**One Nanobody, One Target: Reading an Interface Mutation by Mutation**

Our target is a DUF4242 domain-containing protein from a Chloroflexota bacterium, and our binder is a nanobody, each numbered sequentially along its chain.

Target sequence: MARFMCESYPIGIERNQLAATVDNAREIAAEMRAAGVLVNLLSSTFVPADDALFCVVEAPSDAEVISLGKRSGLQFAHVVEAFDVSTEAQTSRRE

Starting binder sequence: QVQLQESGGGLVQAGGSLRLSCAASGNISSIYVMGWYRQAPGKERELVAGILSSGTTYYADSVKGRFTISRDNAKNTVYLQMNSLKPEDTAVYYCAVTENVLRLFRGEPDYWGQGTQVTVSS

Everything I show you, structures and binding outcomes alike, is computed by a model; none of it is measured.

Trial 1. The first mutation is L102N, in CDR3. If we introduce it, what we will see is looser predicted binding, so the start remains the current lead. L102 sits against the target's P10, I13 and L74. N102 keeps I13, touches T21, and hydrogen-bonds to T21 and to the backbone of G73. Meanwhile the binder's R106 loses its bond to the backbone of Y9. The new polar bonds apparently don't repay the lost greasy contact.

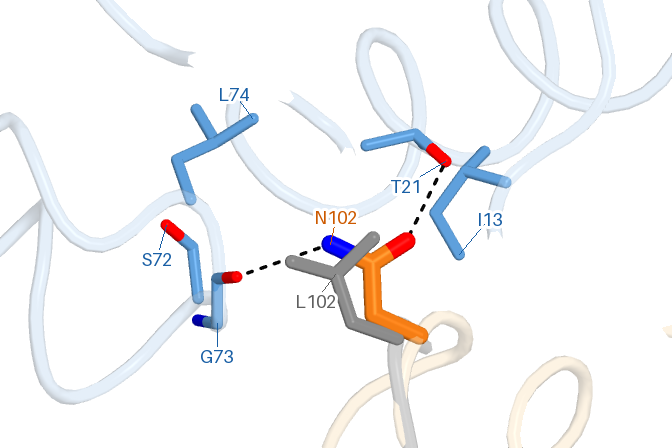
Close-up of L102N, with the old side chain in gray, the new one in orange and target residues I13, T21, S72, G73 and L74 in blue, the old binder laid onto the new pose. In every panel, a dashed line is a polar contact in that particular model; the text follows the consensus of the predictions, so the two can differ.

Trial 2. Next door in CDR3 we make the mutation V101N. Predicted affinity after V101N stands far below that of the current lead, which we keep. V101 packs on the target's T21 and G73, and its backbone pairs with the backbone of G73. With asparagine, the model can't place the residue with confidence. A likely reason is that a polar side chain suits this snug spot poorly.

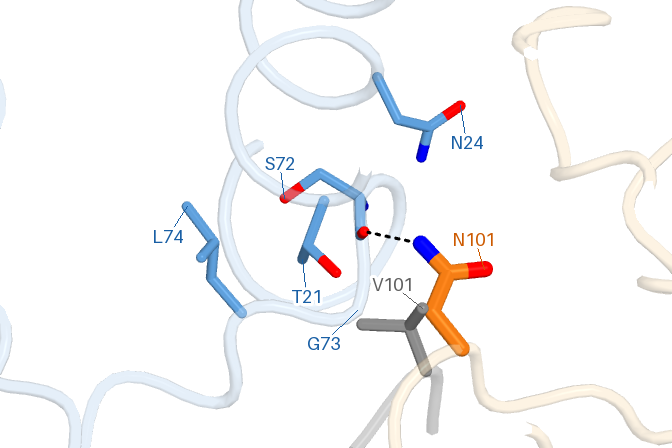
Close-up of V101N with target residues T21, N24, S72, G73 and L74.

Trial 3. We move to CDR2 for T56H. Predicted binding of the binder after this mutation is worse than that of the current lead, and T56 stays. The threonine rests on A20 and N24 of the target. H56 reaches more: A20, D23, N24 and E27, with a hydrogen bond to E27. The binder's S54 also bonds to E27, but no longer packs on N24. On paper that looks like a gain, so the contacts don't explain the drop.

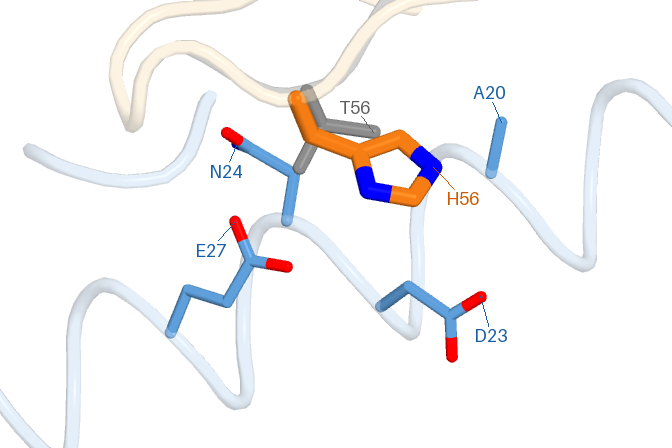
Close-up of T56H with target residues A20, D23, N24 and E27.

Trial 4. Still in CDR2, the mutation is L52Y. In silico, the L52Y variant's affinity declines sharply relative to the current lead, so we leave leucine in place. L52 packs on A20 and N24, on a target helix. Y52 gets no reliable placement at all. Tyrosine is bulkier and carries a hydroxyl, and my inference is that this site has no comfortable room for it.

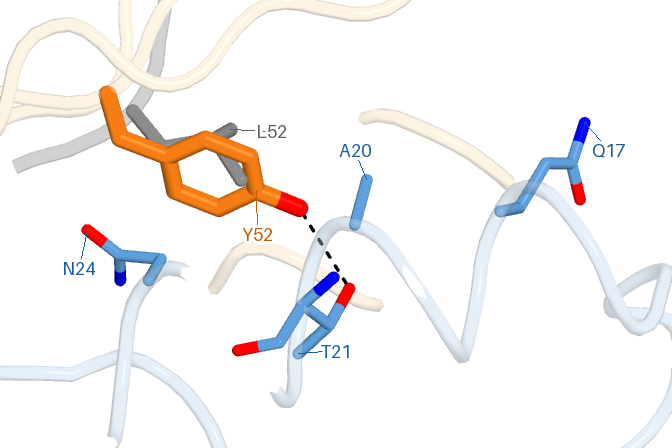
Close-up of L52Y with target residues Q17, A20, T21 and N24.

Trial 5. At the far end of CDR2 we try Y58L. For the Y58L variant, predicted affinity for the target relative to the current lead falls, and the lead is unchanged. Y58 packs on Q17 and hydrogen-bonds to it. L58 still touches Q17 and adds A20, but it has no hydroxyl with which to keep that bond, which may be the cost. Around it, the binder's L52 lets go of A20, and T56 lets go of both A20 and N24.

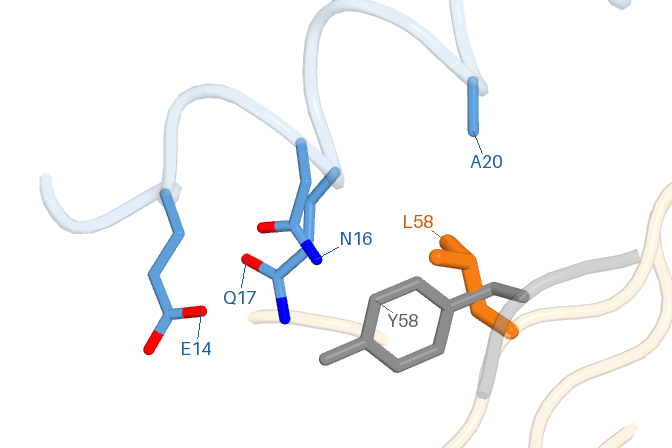
Close-up of Y58L with target residues E14, N16, Q17 and A20.

Trial 6. Back to CDR3, and V101G. If we introduce this mutation, what we will see is much looser predicted binding; the lead stands. The valine's contacts are the ones we met before, T21 and G73, plus the backbone pairing with G73. G101 can't be placed confidently. Glycine has no side chain to fill the space, so both a polar replacement and an empty one fail here in the model.

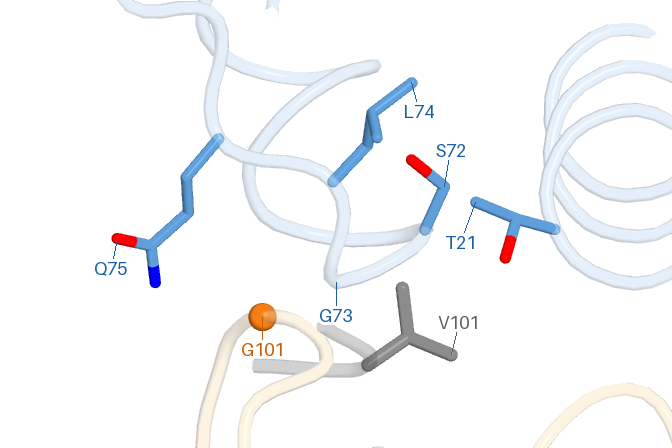
Close-up of V101G, laid onto the earlier design's pose, with target residues T21, S72, G73, L74 and Q75.

Trial 7. Now two mutations together: S53N in CDR2 and R106Y in CDR3. Predicted affinity after the pair stands far above that of the current lead, so both are carried forward. S53 had bonded to N24 and to the backbone of R71; N53 instead makes a backbone hydrogen bond to E27. R106 had bonded to the backbones of Y9 and I11; Y106 keeps I11 and packs on I13. The whole binder shifts, too: S54 trades its N24 bonds for a backbone bond to E27, Y32 reaches E31, E99 reaches R71, and L52 leaves A20. Tyrosine's aromatic ring plausibly suits I13, but this trial can't divide the credit.

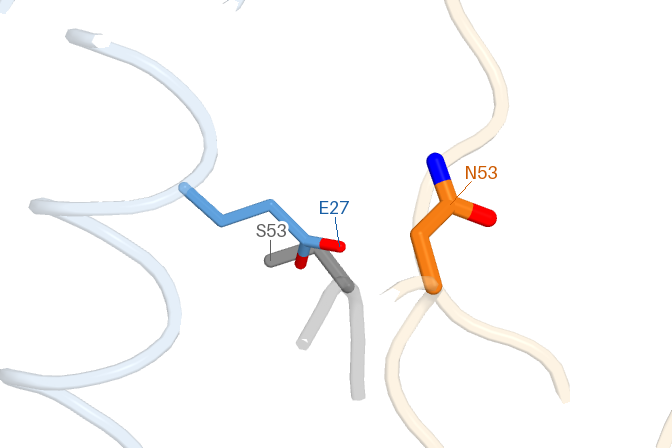
Close-up of S53N, the old binder laid onto the new pose, with target residue E27.

Trial 8. On this new lead we test I31P, in CDR1. Predicted binding of the binder after I31P is worse than that of the current lead, and we set it aside. Neither residue has a steady contact with the target, so the effect is indirect. The pose moves: Y32 loses E31, S54 loses its backbone bond to E27, and E99 loses R71, while N53 bonds to N24 and the backbone of R71. Proline stiffens a backbone, which may disfavor the better pose.

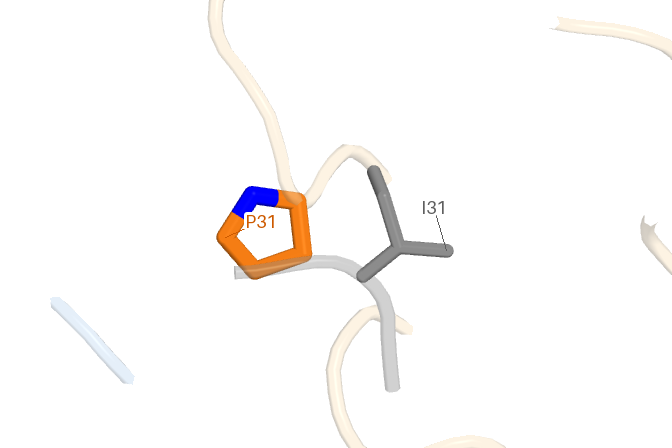
Close-up of I31P, where no target residue is close enough to be drawn.

Trial 9. Another pair: N53F in CDR2 with V101Q in CDR3. In silico, this variant's affinity declines severely relative to the current lead, and neither mutation is kept. In the lead, N53 makes its backbone bond to E27, while V101 packs on T21 and N24 and makes a backbone bond to N24. Afterward, neither new residue has a dependable position. Glutamine is polar, like the asparagine that failed at 101, but we can't say how much of the damage belongs to F53.

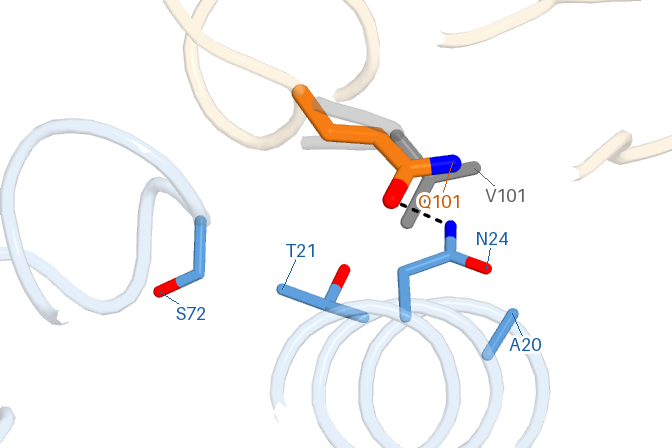
Close-up of V101Q with target residues A20, T21, N24 and S72.

Trial 10. The mutation is S54G, in CDR2. For the S54G variant, predicted affinity for the target relative to the current lead rises, and glycine becomes part of the new lead. The listed contact is identical before and after: a backbone hydrogen bond to E27. That bond needs no side chain, so losing the serine's costs nothing visible. Why it actually helps, the contacts don't tell us; glycine's extra flexibility is one possibility.

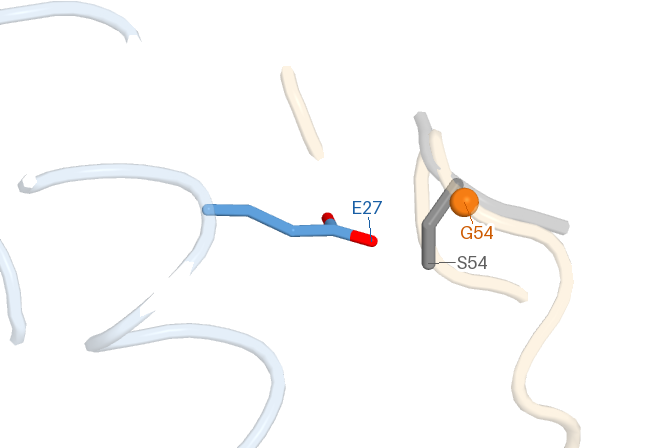
Close-up of S54G with target residue E27.

Trial 11. Two CDR3 mutations arrive together, L102S and F105N. If we introduce them, what we will see is far looser predicted binding, so neither goes forward. L102 now packs on I13, T21, G73 and L74, and F105 on I13, Q17 and A20. With serine and asparagine, both positions lose their confident placement. Two greasy side chains have become smaller, polar ones, a poor match for I13 and L74, though the shares can't be separated.

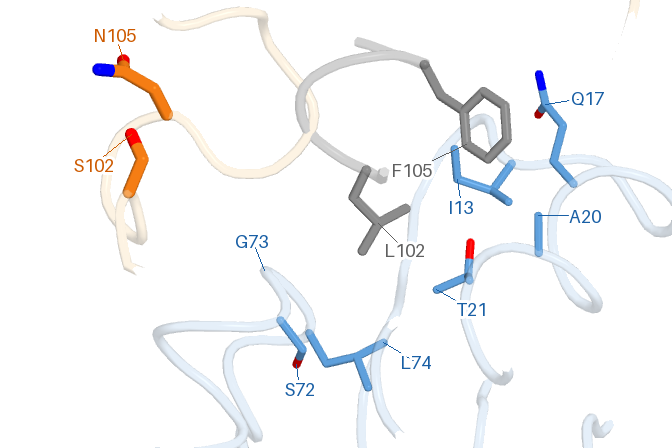
Close-up of L102S and F105N, laid onto the earlier design's pose, with target residues I13, Q17, A20, T21, S72, G73 and L74.

Trial 12. We repeat I31P, now alongside G54. Predicted affinity after I31P stands below that of the current lead, and isoleucine stays. Again there is no steady contact at 31 itself, and again the pose moves. G54 swaps its backbone bond from E27 to N24, L52 leaves D23, and T56 loses its hydrogen bond to D23. N53 picks up N24 and the backbone of R71. Proline's rigidity remains the plausible culprit.

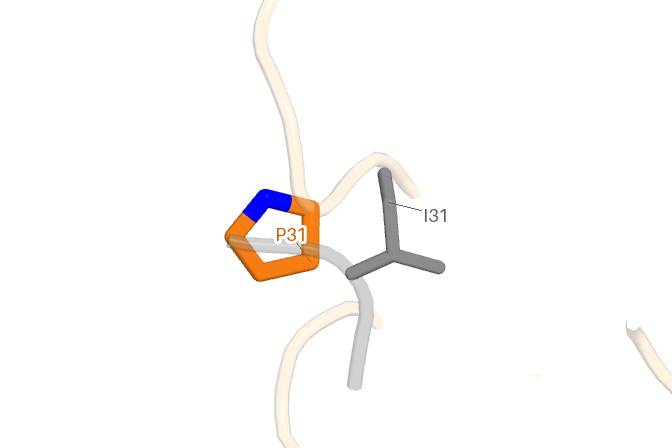
Close-up of I31P in the later lead, where no target residue is close enough to be drawn.

Trial 13. At the start of CDR3 we make E99N. Predicted binding of the binder after E99N is far worse than that of the current lead, which doesn't change. E99 forms a salt bridge with the target's R71; N99 has no steady contact. Asparagine carries no charge, so that attraction is gone. The binder also slides into the same alternative pose as in the previous trial, with G54 on N24 rather than E27.

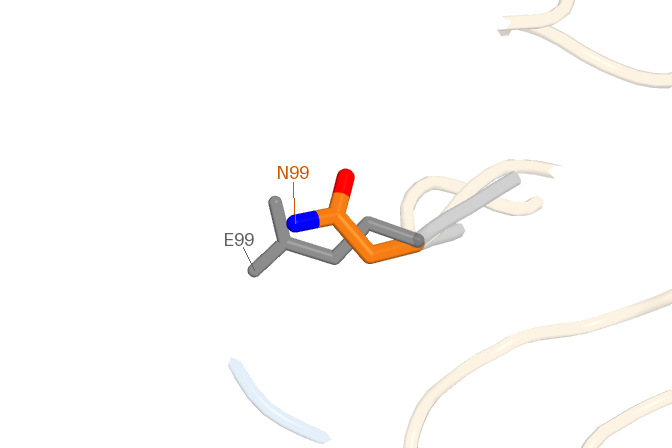
Close-up of E99N, the old binder laid onto the new pose, where no target residue is close enough to be drawn.

Trial 14. We return to two CDR3 positions with L102V and F105I. In silico, the affinity of this variant declines steeply relative to the current lead, and both originals stay. The contacts at stake are I13, T21, G73 and L74 for L102, and I13, Q17 and A20 for F105. Neither replacement is placed confidently. Both are still hydrophobic, so greasiness alone seems insufficient; size, or the aromatic ring of F105, probably matters as well.

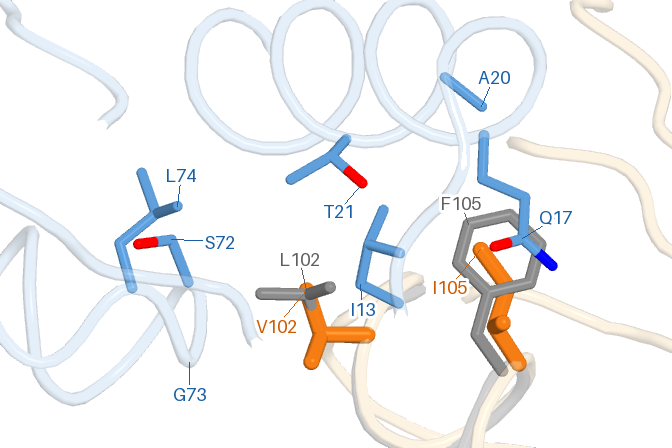
Close-up of L102V and F105I, laid onto the earlier design's pose, with target residues I13, Q17, A20, T21, S72, G73 and L74.

Trial 15. Further along CDR3, the mutation is Y106S. For the Y106S variant, predicted affinity for the target relative to the current lead falls a long way, and we keep tyrosine. Y106 bonds to the backbone of I11 and packs on I13. S106 does neither, presumably because it is too small, and the binder shifts into that alternative pose once more.

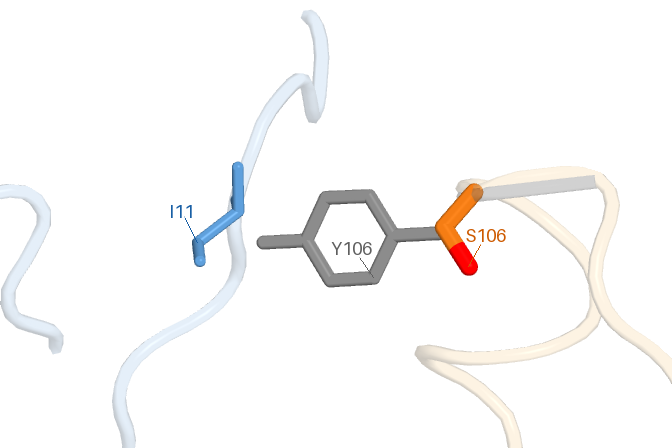
Close-up of Y106S, the old binder laid onto the new pose, with target residue I11.

Trial 16. Same position, but Y106R, which restores the starting residue. If we introduce it, what we will see is looser predicted binding, and the lead holds. R106 keeps the bond to the backbone of I11 but loses the packing on I13, and the pose shifts as before. This isolates position 106: with N53 and G54 present, the model prefers tyrosine to arginine, plausibly for its aromatic surface.

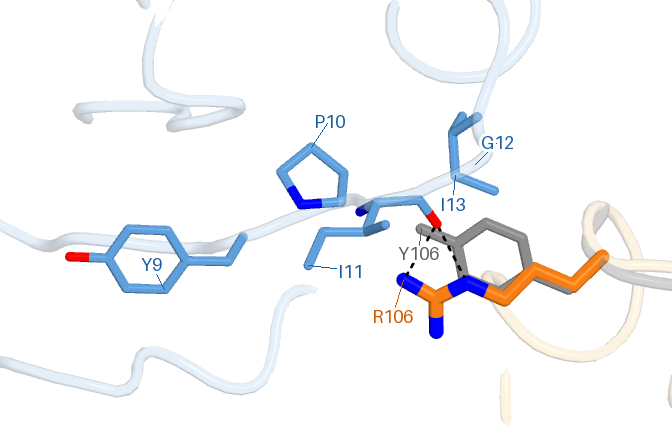
Close-up of Y106R, the old binder laid onto the new pose, with target residues Y9, P10, I11, G12 and I13.

Trial 17. In CDR2 we make L52I. Predicted affinity after L52I stands above that of the current lead, so isoleucine is carried forward. Both side chains pack on D23, N24 and E27. The differences lie nearby: S30 hydrogen-bonds to E31, T56 packs on D23, and V101 packs on A20. Isoleucine's branched shape may simply fit better here.

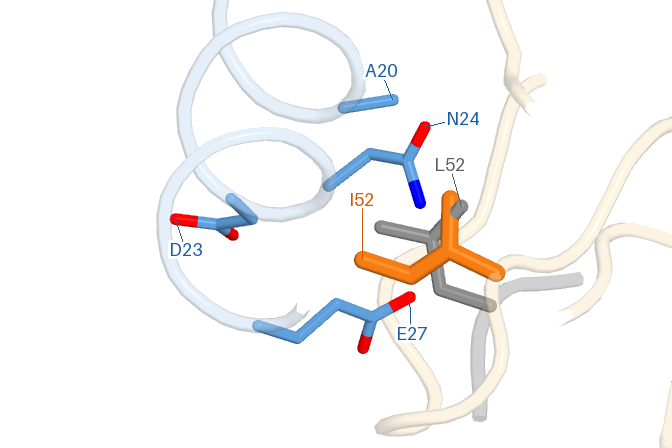
Close-up of L52I with target residues A20, D23, N24 and E27.

That brings us to the overall best, the lead after L52I. It carries S53N, R106Y, S54G and L52I, and its binding is predicted to be far better than the start's.

Final binder sequence: QVQLQESGGGLVQAGGSLRLSCAASGNISSIYVMGWYRQAPGKERELVAGIINGGTTYYADSVKGRFTISRDNAKNTVYLQMNSLKPEDTAVYYCAVTENVLRLFYGEPDYWGQGTQVTVSS

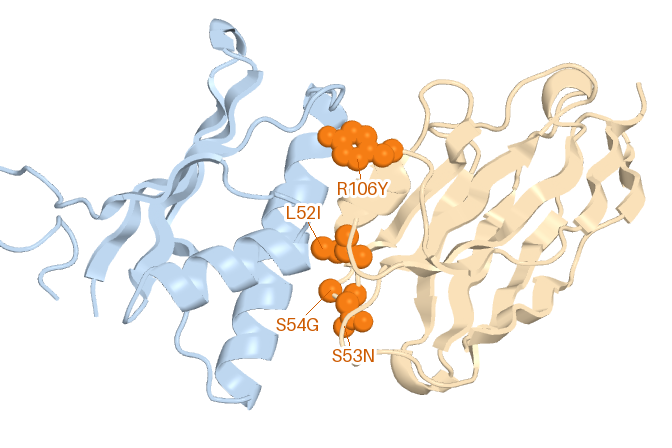
The whole final complex, with the target in pale blue, the binder in pale orange and the side chains that differ from the start as orange spheres.

So what does this target want from a binder? The predictions favor a greasy CDR3 center. V101 should stay a compact hydrophobic residue against A20, T21 and N24; asparagine and glycine each fail there. L102 and F105 should stay large and hydrophobic around I13, though F105 was only ever changed together with L102. At 106, favor tyrosine, which joins a bond to the backbone of I11 with packing on I13; serine and arginine both do worse. At 99, keep an acidic side chain for R71.

In CDR2, favor a branched aliphatic at 52, with isoleucine over leucine, and avoid tyrosine. Glycine suits 54, where the backbone does the bonding to E27. Keep T56 and Y58 over the histidine and leucine tried there. Asparagine at 53 is promising but unproven, since it arrived with R106Y. In CDR1, avoid proline at 31, which loses twice. And watch the pose as a whole: several losing mutations pull the 54 backbone from E27 to N24, so a residue can matter without touching the target at all.